# Fitting a minibinder to a charged patch on a Clostridium acetyltransferase

How does a small protein grip a surface that is already comfortable in water? This site on a Clostridium acetyltransferase is mostly helical and mixes glutamates, lysines and arginines with a few hydrophobic side chains. A binder that covers those charges must make up for the water it displaces.

The target sequence: MNLRLAKEKDLNFIIEMITIVKKHMIENDNDQWDEEYPDMETLRRDIINEDLYTIIEENDCMAIIAINKDQAPEYKNVQWKLDDKSPLVVHRLAVNPKFQGKGVAKTIMSFVDEKAKEQNCKSIRLDTYSKNKVAINLYERLGYSIVGEVYFRGKELPFKCFEKIVENFVC

The starting minibinder, 68 residues long: MTAREVYDYYYDRVMSSDDPDAAREALIALYDAIEKRDGYKGNPEFLYDLTLDEMKRLFLRLKRDFID

Predicted starting complex, target first:
């Protein structure tokens, strides 16, 4: 199970998987994503910027994640525990329902931890929709703390903001 | 022209230009060559949403992903 940078030619497989994920989320009372987001062009921009990683095996997209330094403007109003000028930020984590329950999300988030260490980030920041109970539970088990809430894209409920402090060498 | 020939023809023009229209012209030509070869369809309308720097990066990504 090998996480790699996504390629432009992967887009059709990725968007097929995203379509399945969106349907599965709706079936589980989670409308975080819709027909307009994420779309193929959102993902293409992630590829342009080398932010998007994927696991594709035998023409099946198993998962994606976007990782960069881009913070939503709303993050300015969150009381982050650590004043980090350059945190690693996680966006658009999705696991194909066909491959759920196999530790894929945990493997991806371990990659995020290693990426943060490689880039000397002090913290990792992310958010997820209040209805996304699976993601909330995952991040809590992985040592993330809820530190605030923000509102996006006209959604009625807030997105919960999570922070994990990266263990650095002794100061 | 092959996709590689289109890429090579436009490379200096894209990378040394300050003109978004020149970069966009090159990307349209490159996507057309890729489509003729592989059937992969780009989205020309999206090119108008990109900054010049993003278009230069996309030009490099299309070489990496389809030609290399």
């Amino acid at each position: 199970m090998n996480l790699r940078l996504a390629k432009e030619k992967d887009l059709n497989f990725i968007i097929e998987m995203i379509t399945i994920v969106k349907k599965h989320m709706i079936e589980n009372d989670n409308d975080q994503w819709d027909e307009e987001y994420p779309d193929m062009e959102t993902l293409r921009r992630d590829i342009i910027n080398e932010d998007l990683y994927t696991i594709i095996e035998e023409n099946d997209c198993m998962a994606i994640i976007a990782i960069n330094k881009d913070q939503a403007p709303e993050y300015k109003n969150v009381q982050w525990k650590l004043d980090d000028k350059s945190p690693l930020v996680v966006h658009r984590l999705a696991v194909n329902p066909k491959f759920q329950g196999k530790g894929v999300a945990k493997t991806i988030m371990s990659f995020v931890d290693e990426k943060a260490k490689e880039q000397n980030c002090k913290s990792i920041r992310l958010d997820t929709y209040s209805k996304n109970k699976v993601a909330i539970n995952l991040y809590e088990r992985l040592g993330y703390s809820i530190v605030g809430e923000v509102y996006f894209r006209g959604k009625e409920l807030p997105f919960k903001c999570f922070e994990k402090i990266v263990e650095n060498f002794v100061c | 022209m092959t996709a590689r020939e289109v890429y090579d023809y436009y490379y200096d023009r894209v990378m040394s230009s300050d003109d978004p229209d020149a970069a966009r012209e090159a990307l349209i030509a490159l996507y057309d060559a890729i489509e003729k070869r592989d059937g992969y369809k780009g989205n020309p309308e999206f090119l108008y949403d990109l900054t010049l720097d993003e278009m230069k990066r996309l030009f490099l990504r299309l070489k990496r992903d389809f030609i290399d």

All structures and binding effects described here are computed, and none has been measured. Each step compares one replacement in the binder with the baseline, the best design so far, and only an improvement is carried forward.

## Step 1: Y40F

Tyr40, in a binder loop, rests against the target's Glu8 and hydrogen-bonds to Glu8 and Arg44. Is the Y40F variant a stronger binder?

Result: No, it is predicted to be far weaker, and no reliable complex emerges. Phenylalanine lacks only the hydroxyl, which suggests that this group's hydrogen bonding matters.

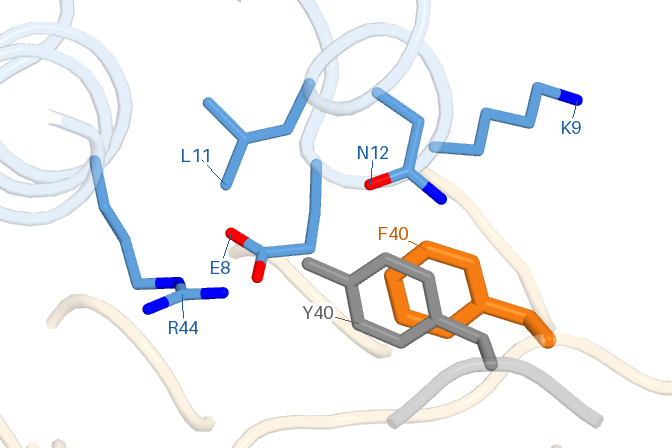
Y40F, with the old side chain gray, the new one orange and target residues, including Glu8 and Arg44, blue. Only one of the repeated predictions is pictured each time, with dashes for its possible hydrogen bonds; the description keeps to bonds found in a majority of the models.

## Step 2: F66E

Phe66, in binder helix 4, lies against the target's Glu8 and Lys9. Imagine a version that differs only by F66E. How would its affinity compare?

Result: Predicted affinity is far lower, and the binder's placement becomes uncertain. Glutamate could pair with Lys9, but it probably sacrifices the ring's packing and repels Glu8.

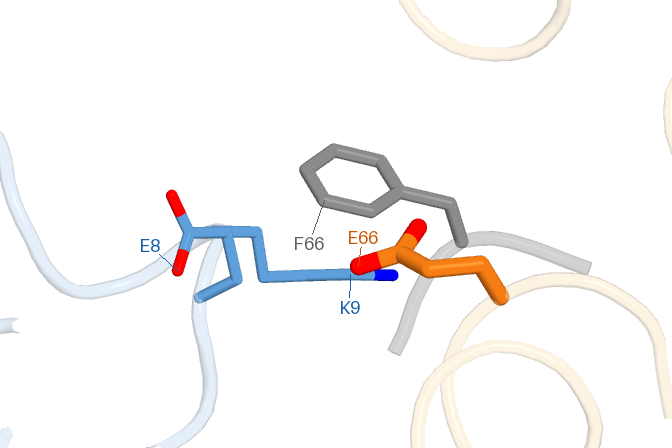
F66E beside the target's Glu8 and Lys9.

## Step 3: R64V

Arg64, also in helix 4, forms a salt bridge with the target's Glu50 and a hydrogen bond to its Ala6 backbone. Would swapping in R64V be an upgrade?

Result: No, a predicted downgrade. Val64 makes no lasting contact, presumably because it is short and uncharged. The binder's Arg61 also shifts onto the target's Ile47, giving up its hydrogen bond to the Ile48 backbone and its packing against Glu50.

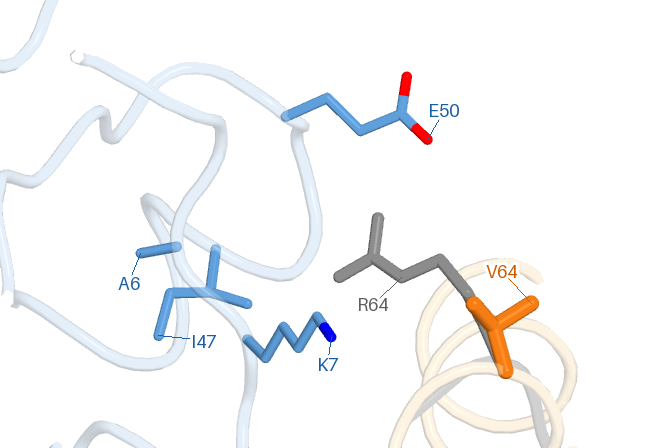
R64V with the target's Ala6, Ile47 and Glu50.

## Step 4: Y40R

The binder's Tyr40 hydrogen-bonds to an acid and a base on the target, Glu8 and Arg44. Does Y40R make a stronger binder?

Result: No, modelled binding is much weaker, with no dependable arrangement of the chains. Arginine might attract Glu8, but it lacks the aromatic ring and may be repelled by Arg44.

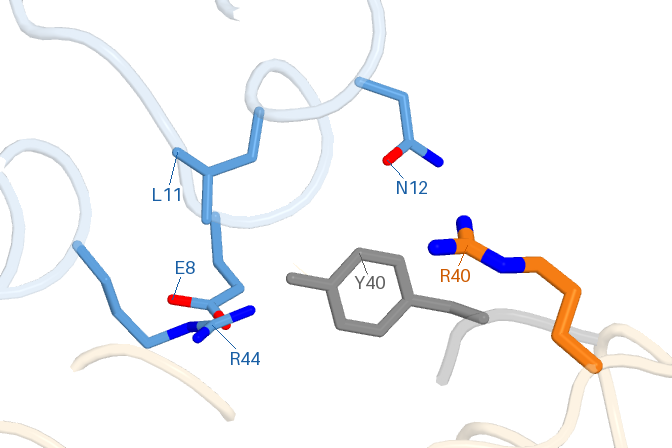
Y40R laid onto the baseline pose, near the target's Glu8 and Arg44.

## Step 5: E54I

Glu54, in binder helix 4, makes a salt bridge with the target's Arg45. Picture the baseline with E54I alone. What happens to affinity?

Result: Computed affinity falls sharply, and the complex is poorly defined. The likely cost is the lost charge pair, which a hydrocarbon side chain cannot replace.

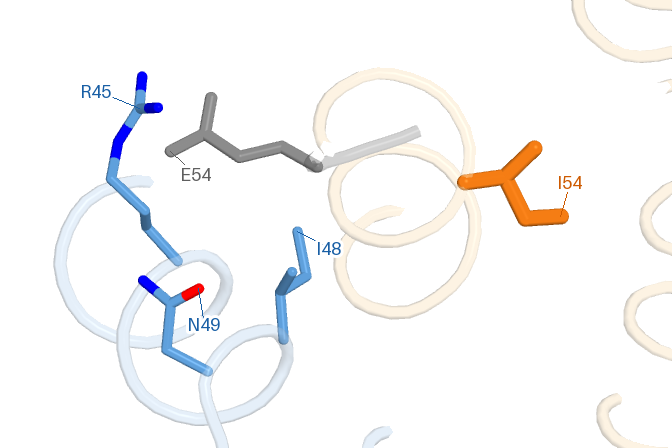
E54I laid onto the baseline pose, near the target's Arg45, Ile48 and Asn49.

## Step 6: F46N

Phe46, in binder helix 3, sits against the target's Glu41, Arg44 and Arg45. With such polar neighbours, would F46N be an upgrade?

Result: No, a large predicted downgrade that leaves the binding geometry unresolved. Charged side chains have hydrocarbon stems, and a broad ring probably covers these better than a small amide can.

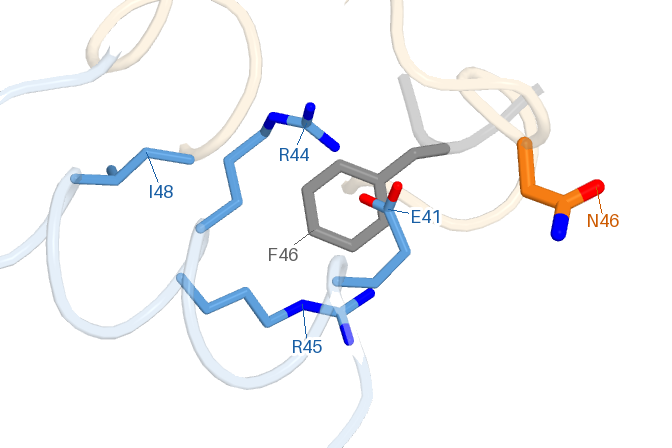
F46N with the target's Glu41, Arg44 and Arg45.

## Step 7: L50F

Leu50, in the loop between binder helices 3 and 4, touches the target's Ile48. Is the L50F variant a stronger binder?

Result: Yes, it is predicted to be stronger, and it becomes the baseline. Phe50 lies across the target's Glu41, Arg44 and Arg45, where the larger ring plausibly covers more surface.

Elsewhere, the binder's Tyr31 and Glu54 gain packing against the target's Glu8 and Arg45 respectively, and its Gly42 backbone hydrogen-bonds to Arg44. In exchange, its Arg61 loses the bond to the target's Ile48 backbone and its packing against Glu50, while Arg64 loses the bond to Ala6.

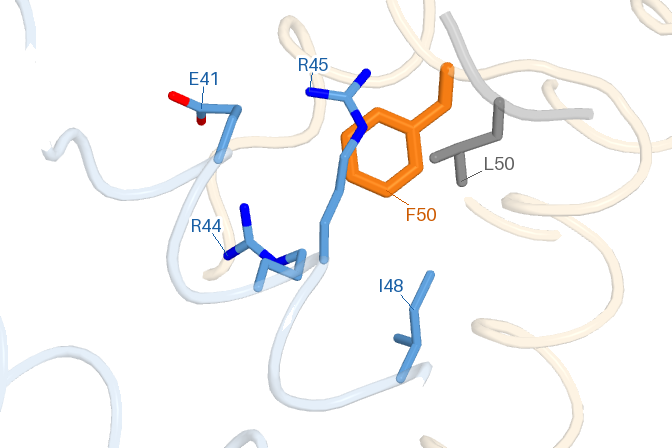
L50F with the target's Glu41, Arg44, Arg45 and Ile48.

## Step 8: D65K

Asp65, in binder helix 4, nestles against the target's Lys7 and Glu8. It hydrogen-bonds to the Glu8 backbone and, through its own backbone, to Lys9. Imagine adding only D65K. How would affinity compare?

Result: It is predicted to be far below the new baseline, with no trustworthy bound structure. Aspartate can accept a hydrogen bond from a backbone amide, whereas lysine's side chain cannot and may also repel the target's lysines.

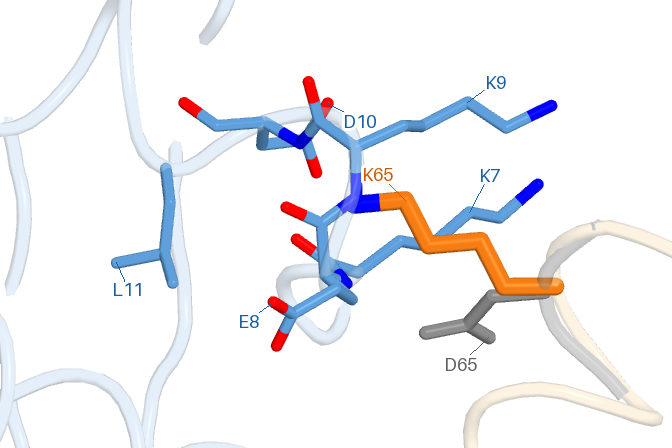
D65K laid onto the baseline pose, near the target's Lys7, Glu8 and Lys9.

## Step 9: R57F

Arg57, in binder helix 4, leans on the target's Ile48 and hydrogen-bonds to Asn49. Suppose R57F is swapped in. Is that an upgrade?

Result: No, a large computed downgrade. Phe57 still touches Ile48, but the Asn49 bond is gone. Among other shifts, the binder's Asp49 comes close to the target's like-charged Glu41. Both effects may contribute, despite new contact between the binder's Phe50 and Ile48.

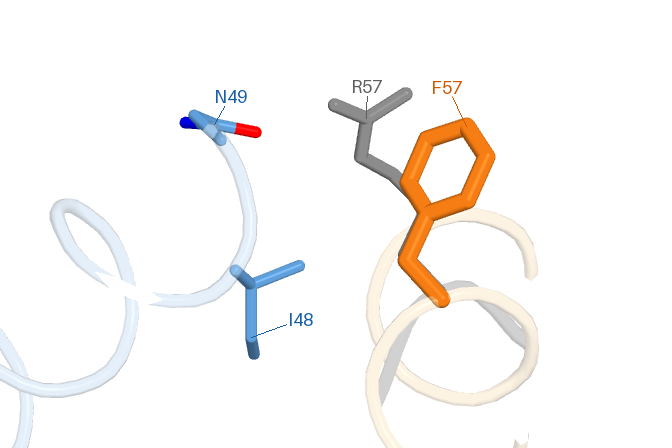
R57F beside the target's Ile48 and Asn49.

## Step 10: Y40K

In this baseline, the binder's Tyr40 touches the target's Glu8 and Lys9 and hydrogen-bonds to the side chain and backbone of Glu8. Does Y40K bind more strongly?

Result: No, it is expected to bind far more weakly, and its position on the target is unclear. A flexible positive side chain seems a poor substitute for a hydroxyl held on a rigid ring.

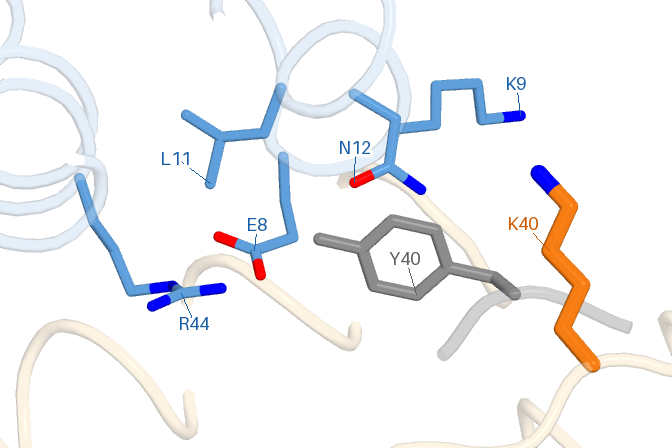
Y40K laid onto the baseline pose, near the target's Glu8, Lys9 and Arg44.

## Step 11: F46Q

The binder's Phe46 now rests on the target's Glu41 and Arg44. Consider a version differing only by F46Q. Where does its affinity fall?

Result: Far below the baseline in the prediction, which gives no credible docking. Glutamine is longer than asparagine yet also fares badly, suggesting a need for flat, nonpolar surface.

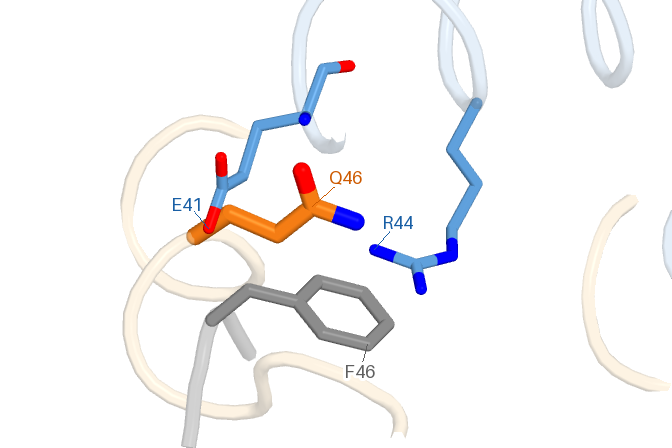
F46Q beside the target's Glu41 and Arg44.

## Step 12: Y40L

The binder's loop residue Tyr40 offers the target's Glu8 both packing and hydrogen bonds. Would the purely hydrophobic replacement Y40L be an upgrade?

Result: No, a steep predicted downgrade, without a convincing complex. Together with phenylalanine, arginine and lysine, leucine suggests that this position needs ring and hydroxyl together.

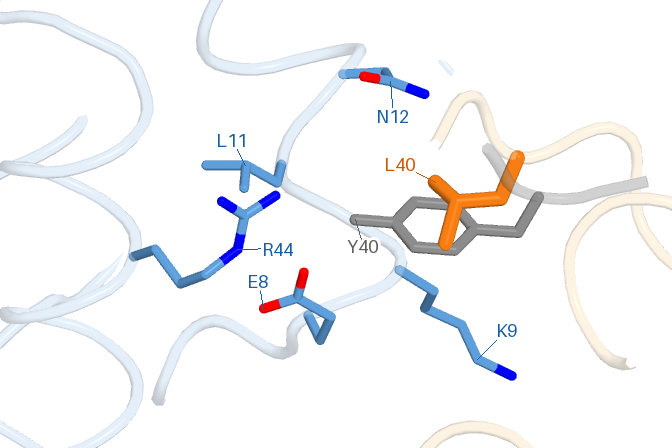
Y40L with the target's Glu8, Lys9 and Arg44.

## Step 13: D65Y

The binder's Asp65 fits against the target from Lys7 to Lys9, bonding to the Glu8 backbone. Is the D65Y variant a stronger binder?

Result: No, it is modelled as much weaker and cannot be placed reliably. Tyrosine is neutral, so repulsion cannot be the whole story here. Losing a compact hydrogen-bond acceptor would explain the lysine result too.

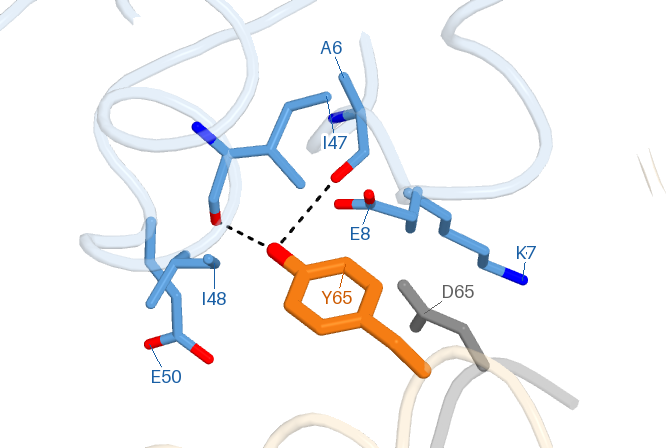
D65Y with the target's Ala6, Lys7 and Glu8.

## Step 14: R57N

The binder's Arg57 spans the target's Ile48 and Asn49. Imagine changing only R57N, which keeps the position polar. How would affinity compare?

Result: Predicted affinity is lower. Asn57 touches Ile48 but, like phenylalanine, makes no bond to Asn49, so the position probably needs reach as well as polarity. The binder's Arg61 also moves from the target's Ala6 toward Ile48 and Glu50, while the binder's Tyr31 and Leu58 lose some packing.

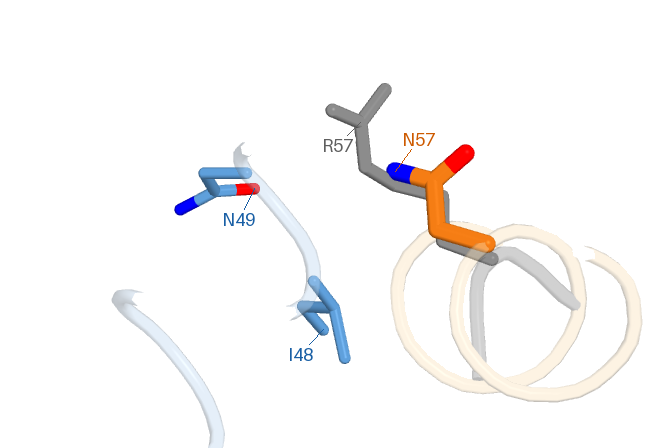
R57N beside the target's Ile48 and Asn49.

## Step 15: L58D

Leu58, in binder helix 4, presses against the target's Arg44 and Ile48. Suppose L58D puts an acid near that arginine. Is it an upgrade?

Result: No, a major predicted downgrade, with the binding mode left in doubt. Removing water from a carboxylate beside Ile48 probably costs more than any attraction to Arg44 repays.

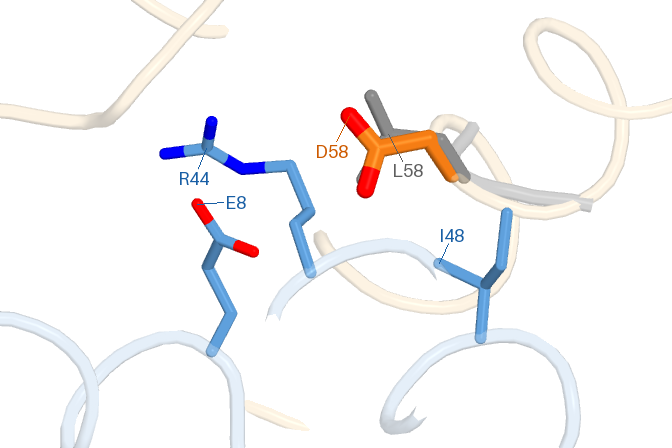
L58D laid onto the baseline pose, near the target's Arg44 and Ile48.

## Step 16: D65H

The binder's Asp65 hydrogen-bonds to the target's Glu8 backbone, and histidine can also form hydrogen bonds. Does D65H strengthen binding?

Result: No, computed binding is far weaker, and no clear interface emerges. As with lysine and tyrosine, a bulkier side chain without negative charge seems unable to reproduce aspartate's fit.

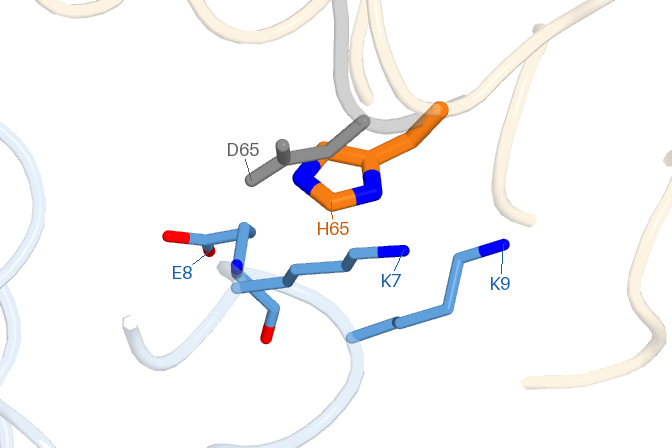
D65H laid onto the baseline pose, near the target's Lys7, Glu8 and Lys9.

## Step 17: G42V

Gly42, in a binder loop, hydrogen-bonds through its backbone to the target's Arg44. Picture the baseline with just G42V added. How would affinity compare?

Result: Predicted affinity is higher, so G42V joins L50F in the baseline. Val42 only grazes the target's Glu8 and Arg44, and the contacts do not explain the gain. Valine may stiffen the loop, but that is conjecture.

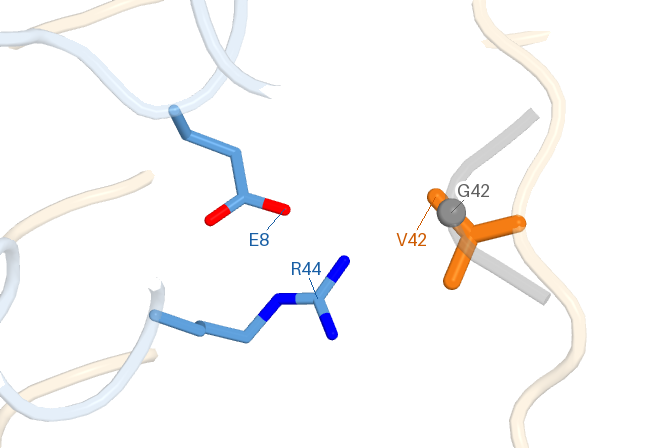
G42V with the target's Glu8 and Arg44.

## Step 18: L58E

The binder's Leu58 still lies against the target's Arg44 and Ile48. Glutamate reaches farther than aspartate, so would L58E be an upgrade?

Result: No, another large predicted downgrade, with no well-defined complex. Both acids fare badly, which points to a need for nonpolar contact here.

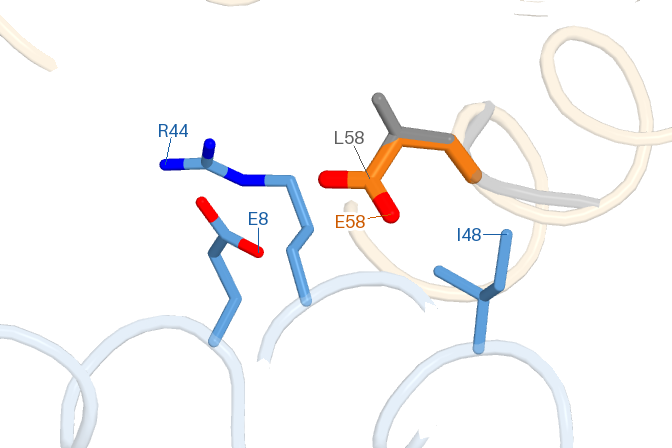
L58E laid onto the baseline pose, near the target's Arg44 and Ile48.

## Step 19: D49R

Asp49, in binder helix 3, hydrogen-bonds through its backbone to the target's Arg45. Is the D49R variant a stronger binder?

Result: Yes, it is predicted to be stronger, and the replacement is kept. Arg49 retains the backbone bond, lies against the target's Glu41 and forms a salt bridge with it. The binder's Phe50 also takes over from Phe46 in touching Glu41. Reversing the charge likely turns an unfavourable neighbour into a partner.

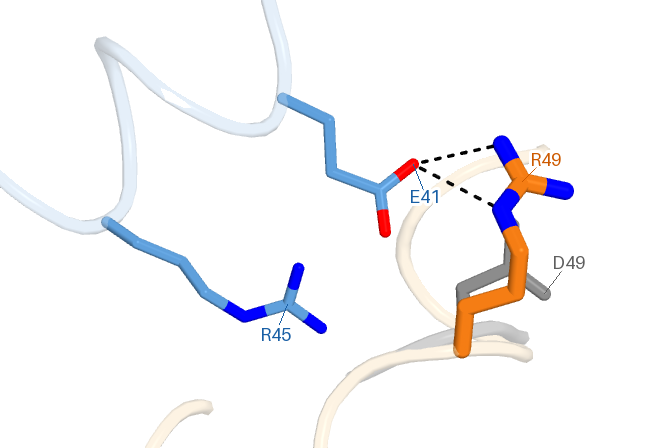
D49R beside the target's Glu41 and Arg45.

## The resulting design

The best design in the series is L50F/G42V/D49R. It is predicted to bind far better than the start, and its interface is modelled with confidence.

Its sequence: MTAREVYDYYYDRVMSSDDPDAAREALIALYDAIEKRDGYKVNPEFLYRFTLDEMKRLFLRLKRDFID

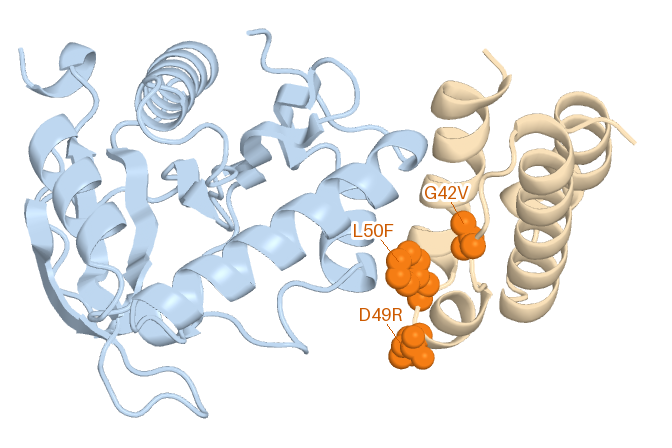
The whole final complex, with the target pale blue, the binder pale orange and the side chains that differ from the start as orange spheres.

## What this target wants from a binder

Around the target's Glu8 and Lys9, the predictions favour tyrosine at binder position 40, aspartate at 65 and phenylalanine at 66, combining hydrogen bonds with close packing. The binder's Tyr31 and Leu62 also touch Glu8, and its Arg61 bonds to the target backbone nearby, but no step tests them.

Across the target's Glu41, Arg44, Arg45 and Ile48, they favour nonpolar cover from the binder's Phe46, Phe50 and Leu58. Around that cover, they favour well-matched polar partners, pairing binder with target as Arg49 to Glu41, Glu54 to Arg45, Arg57 to Asn49 and Arg64 to Glu50. Valine is preferred to glycine at binder position 42, for reasons that remain unclear.

The predictions argue against acids at binder positions 58 and 66, amides at 46, larger residues at 65, losing the ring or hydroxyl at 40, and breaking the polar pairs. A nearby opposite charge is not enough to justify a replacement: new charge appears to help where it adds a partner while preserving what the old residue already does.